The target is an EthD domain-containing protein from Rhodococcus jostii.

Target sequence: MYTLMVLYGQPTNPHAFRTYYQDTHLPLARKLPGVRAIRYTVDVAAAEGAAPYGAIFEADFDSAEAMSAALTSPEGAAAQADVPNFATGEVWILHFEPTAT

Starting binder: SRRMKEFLVRFYSHLAEQDSLPEEFRAFLRRAIRRLEEAGDGDVERVTEEIIAEAKREFPKYAFRLVLSLELYRLQ

All structures and effects on binding here are a model's predictions, not measured results.

Following L68V/L75F, the first candidate shows severely impaired binding in the prediction. Both edits are in the binder's helix 4, where L68 rests against target Q80 and I93, and L75 grazes target A64, M67 and S68. With one side chain shortened and the other enlarged, the model cannot place the binder reliably, and we cannot tell which edit is responsible.

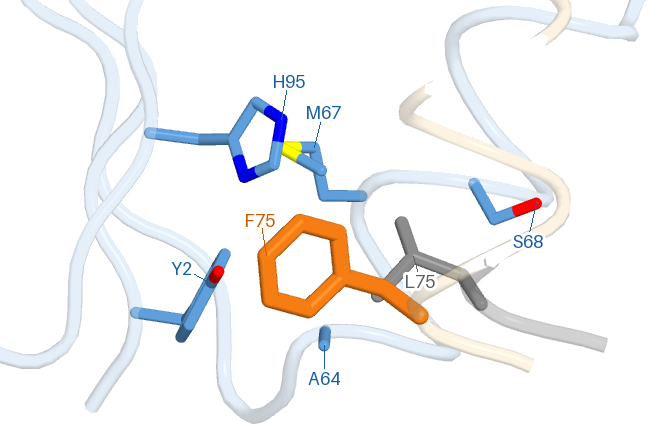
L75F, with the old side chain in gray, the new one in orange, and target residues, including A64, M67 and S68, in blue. Only one of the repeated predictions is pictured each time, with dashes for its possible hydrogen bonds; the discussion ignores those that don't recur across predictions.

What is modeled next is Q18I, and it appears to impair binding badly. Binder Q18 sits in a loop with no regular hold on the target, so the contacts don't explain why the complex becomes uncertain.

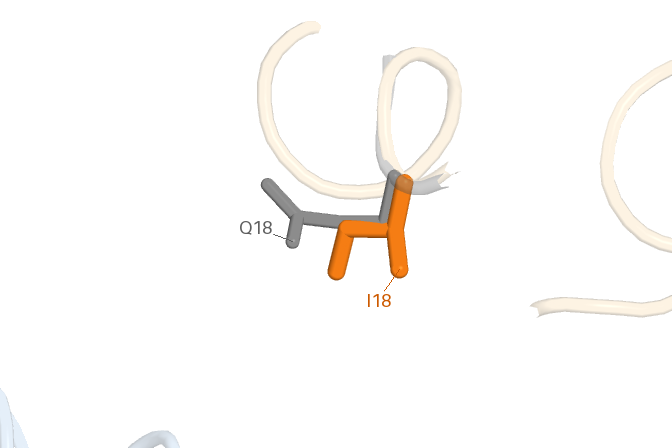
Q18I on the earlier pose, with no target residue close enough to draw.

L75A is likely a major setback. The leucine only brushes target A64, M67 and S68, yet trimming it leaves no dependable docking. Its nonpolar bulk may matter more than such light contact suggests.

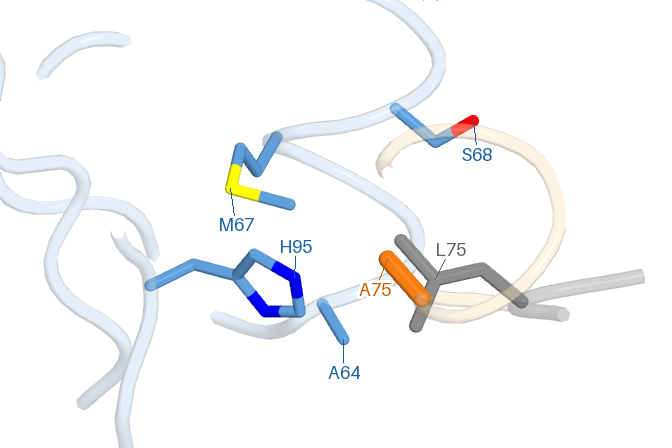
L75A beside target A64, M67, S68 and H95.

Predicted affinity following R74F turns out lower. Neither side chain holds on to the target from this spot in helix 4, so any cost of trading a charge for a greasy ring is presumably indirect.

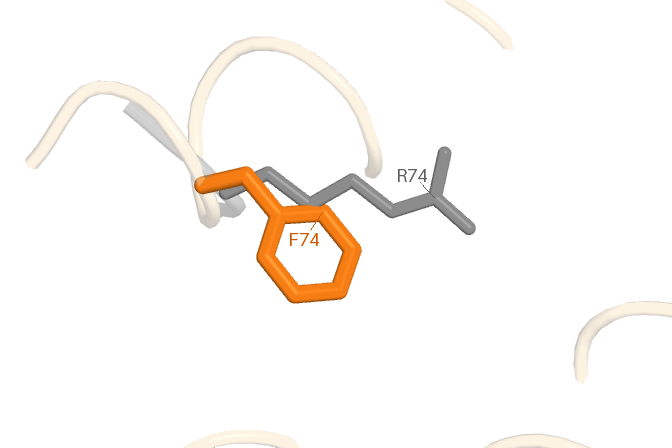
R74F, with no target residue near enough to show.

With K61Y, the modeled complex shows essentially unchanged binding. The lysine, in the loop before helix 4, lies against target P84 and hydrogen-bonds to its backbone. Tyrosine still touches P84 but bonds to the backbone of target A87. The binder also moves: its F7, F11 and H14 reach target T72, while its F64 leaves target Q80, V83 and V91. Gains and losses seem to cancel, and K61 stays.

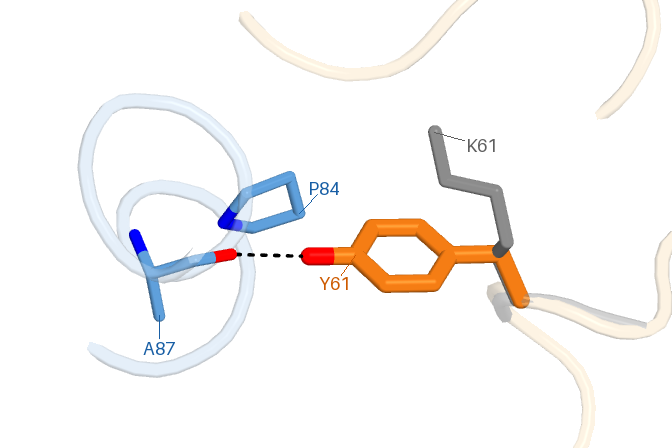
K61Y with target P84 and A87.

Modeled at the same position, K61H appears to leave binding unaffected. Histidine gives up both interactions with target P84, and the binder again trades F64 contacts for a foothold on target T72. The lysine's hydrogen bond looks dispensable.

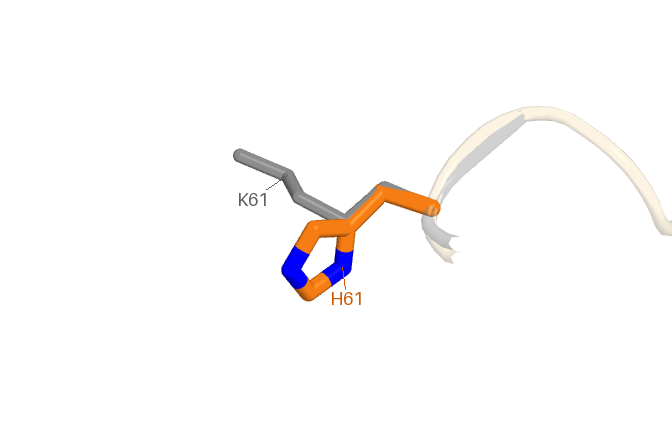
K61H, with no target residue within drawing range.

F64N/L72Q is likely a large step backward. Binder F64 covers target Q80, V83, V91 and I93, and binder L72 meets target S68 and L71. With both replaced by amides, the model finds no convincing complex. Polar groups should suit these largely nonpolar patches poorly, though the pair doesn't apportion the blame.

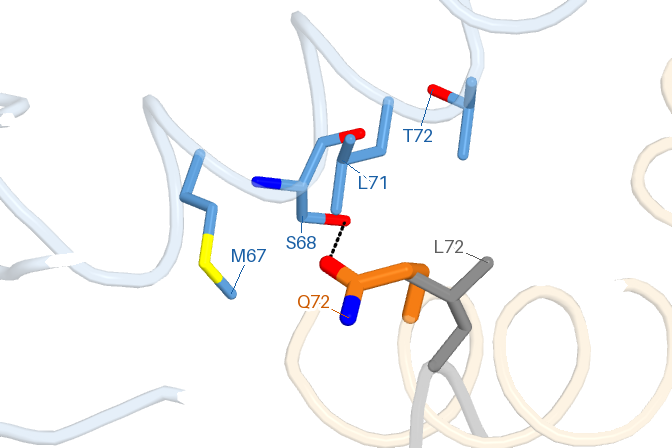
The L72Q half of F64N/L72Q, with target M67, S68, L71 and T72.

Computed affinity following P60W comes out lower. The binder's loop proline just skims target G89, and with tryptophan the docking becomes doubtful. The loop may need proline's rigidity, or lack room for so large a ring.

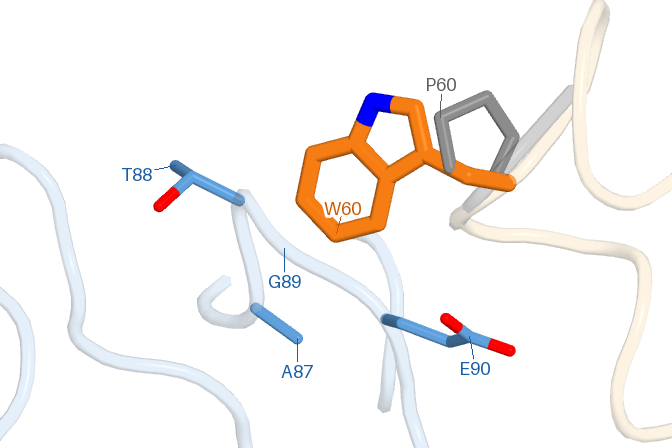
P60W on the earlier pose, near target A87, T88, G89 and E90.

Following L72Q alone, the complex shows sharply impaired predicted binding. Even with binder F64 intact, losing the leucine against target S68 and L71 is enough to unsettle the model. Glutamine probably pays for shedding water there without finding good hydrogen bonds in return.

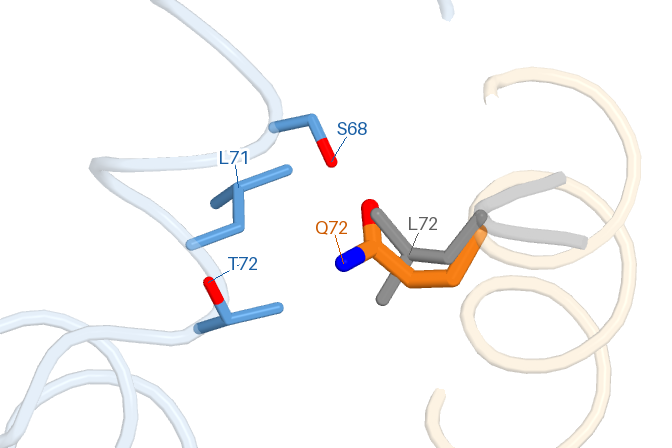
L72Q facing target S68, L71 and T72.

When K61W is modeled, it appears to leave binding about where it was. Tryptophan lets go of target P84 and only grazes target T88, and the binder makes the same shift toward target T72. Three different rings at binder position 61 have now offered no advantage over lysine.

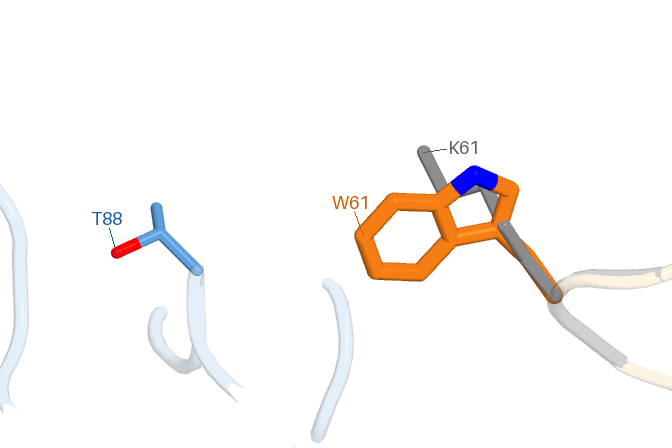
K61W next to target T88.

L68A is likely a serious setback. Alanine is too short to fill the leucine's place against target Q80 and I93, and no trustworthy complex emerges. The position seems to need hydrophobic volume, which would also fit the earlier candidate carrying valine.

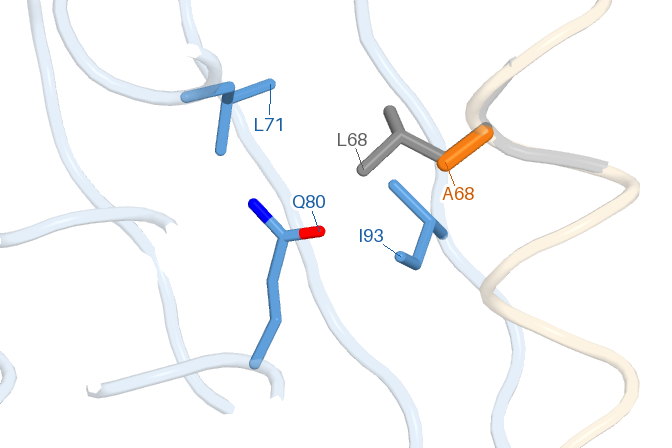
L68A on the earlier pose, with target L71, Q80 and I93.

Predicted affinity following H14Y turns out higher. The histidine in helix 1 has no lasting contact, whereas tyrosine lies across target T72, S73 and P74. The binder resettles so that its F7 and F11 meet target T72, and F11 also reaches target A77. In exchange, binder K61 loses its hydrogen bond and binder F64 leaves target Q80 and V83. A similar move gained nothing with the edits at 61, so the difference plausibly lies in the tyrosine, whose broad ring suits a proline surface. This is now the best design so far.

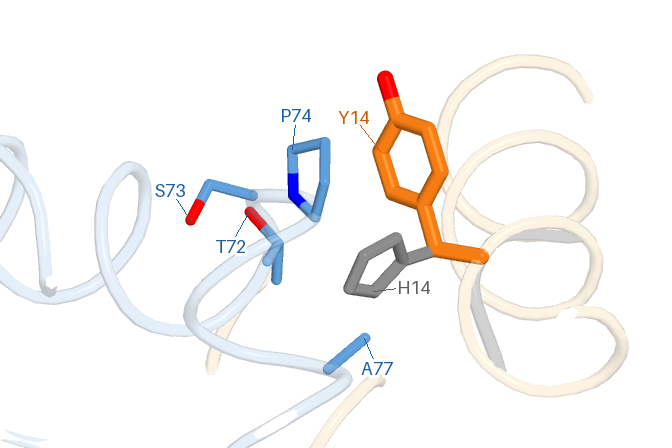
H14Y with target T72, S73, P74 and A77.

Following V9S/L68F, added to H14Y, the complex shows improved binding in the prediction. Binder position 9, in helix 1, stays out of the interface as either residue. In the current pose binder L68 touches target I93, while phenylalanine spans both target I93 and L71. Better filling of that hydrophobic patch is the natural reading, although neither edit is tested alone. Both are carried forward.

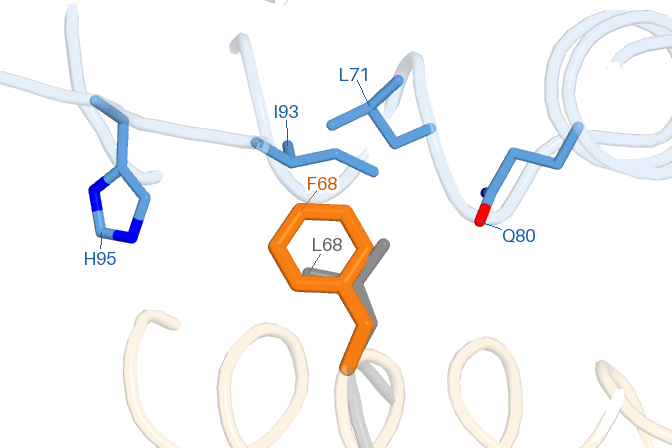
The L68F half of V9S/L68F, with target L71, Q80, I93 and H95.

Q18I is modeled again on this new background, and it appears to impair binding heavily. Binder Q18 now lies along target A77, A78 and A81, of which isoleucine keeps only A81. Binder L21 picks up target P84, but binder F11 loses target A77, and Y14 slips off target S73 and P74. Since this edit also hurt when Q18 was outside the interface, I suspect that a beta-branched residue disturbs the binder's own backbone just after helix 1.

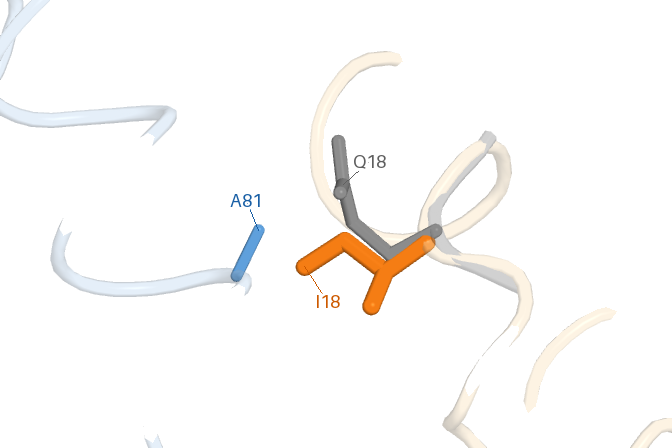
Q18I beside target A81.

L15F/F68M is likely a substantial setback. Binder L15, in helix 1, sits against target A77, and binder F68 bridges target L71 and I93. After the swap, the binder has no well-defined placement. A ring at 15 could crowd the target helix, or flexible methionine could fill the patch less well; the two can't be separated here.

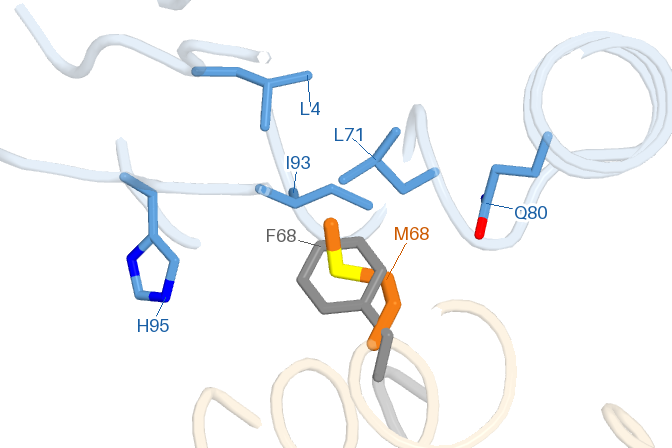
The F68M half of L15F/F68M, with target L4, L71, Q80, I93 and H95.

Computed affinity following L75F on its own turns out much lower. The leucine lightly touches target A64, E65, M67, S68 and H95, and with phenylalanine the docking is no longer credible. Alanine fared badly too, so this end of helix 4 seems to want something of leucine's size and shape.

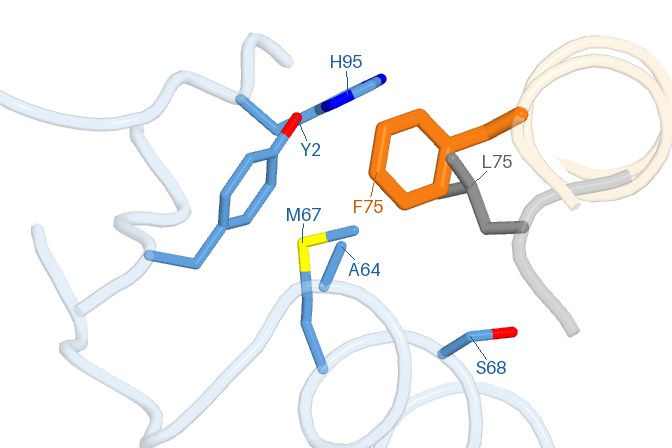
L75F among target Y2, A64, M67, S68 and H95.

Following E71P, the modeled complex shows greatly impaired binding. Binder E71 leans on target H95 and hydrogen-bonds to it. Proline cannot make that bond, and it lacks the backbone NH that helix 4 needs. Either loss could explain why the model no longer settles on a complex.

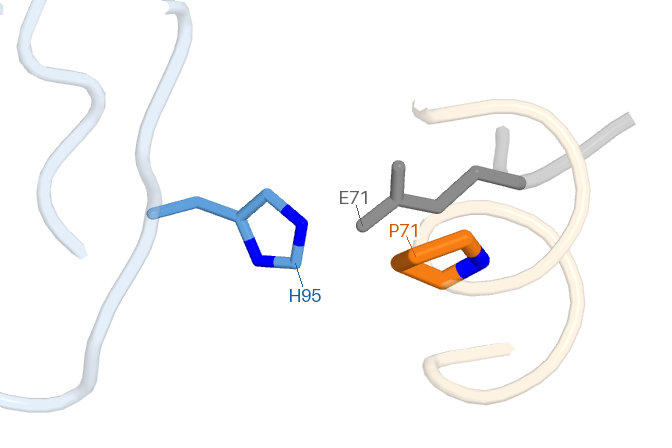
E71P opposite target H95.

What is modeled here is R65M, and it appears to enhance binding greatly. The arginine in helix 4 lies against target Q80 and hydrogen-bonds to its backbone. Methionine forgoes the bond but touches both target Q80 and A81, and neighboring binder F64 gains target V83 and P84. An uncharged, flexible chain is probably easier to bury here, letting the helix sit closer. The edit is kept.

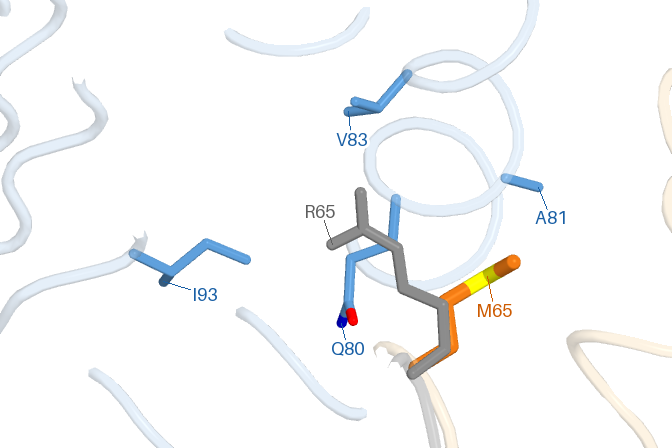
R65M with target Q80, A81, V83 and I93.

The best design overall is therefore V9S/H14Y/R65M/L68F, predicted to bind far better than the start, with a confidently modeled interface.

Final binder: SRRMKEFLSRFYSYLAEQDSLPEEFRAFLRRAIRRLEEAGDGDVERVTEEIIAEAKREFPKYAFMLVFSLELYRLQ

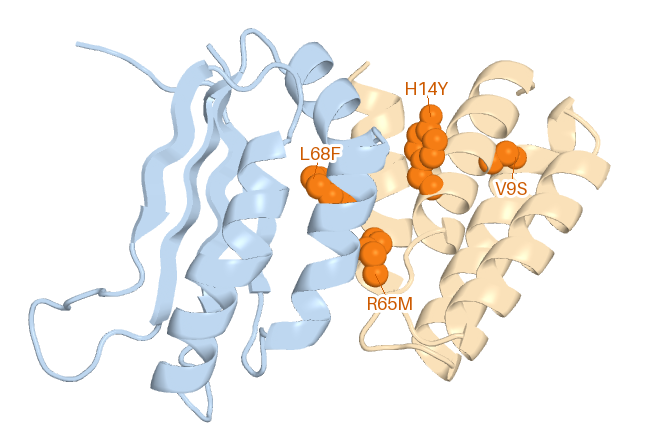
The final complex, with the target in pale blue, the binder in pale orange and the edited side chains as orange spheres.

For this target, the predictions favor a mostly hydrophobic grip from two binder helices. In helix 4, they favor F64 over target V83, P84 and I93, an uncharged M65 against target Q80 and A81, and a large nonpolar residue such as F68 across target L71 and I93. Leucines at binder 72 and 75 cover target S68, L71 and T72, and target A64, respectively, while binder E71 supplies a hydrogen bond to target H95. In helix 1, they favor tyrosine at 14 over target T72, S73 and P74, with F7, F11 and L15 covering target T72 and A77. Just beyond, binder Q18 lies along target A77, A78 and A81, and binder L21 joins it at A81. Binder K61 and Y62 flank target P84, though 61 tolerates several residues.

In the binder, the predictions argue against shrinking 68 to alanine, making 72 polar, moving 75 to either alanine or phenylalanine, and putting proline at 71. They also disfavor isoleucine at 18, tryptophan at 60 and phenylalanine at 74, so a position with little or no target contact is not necessarily free to change.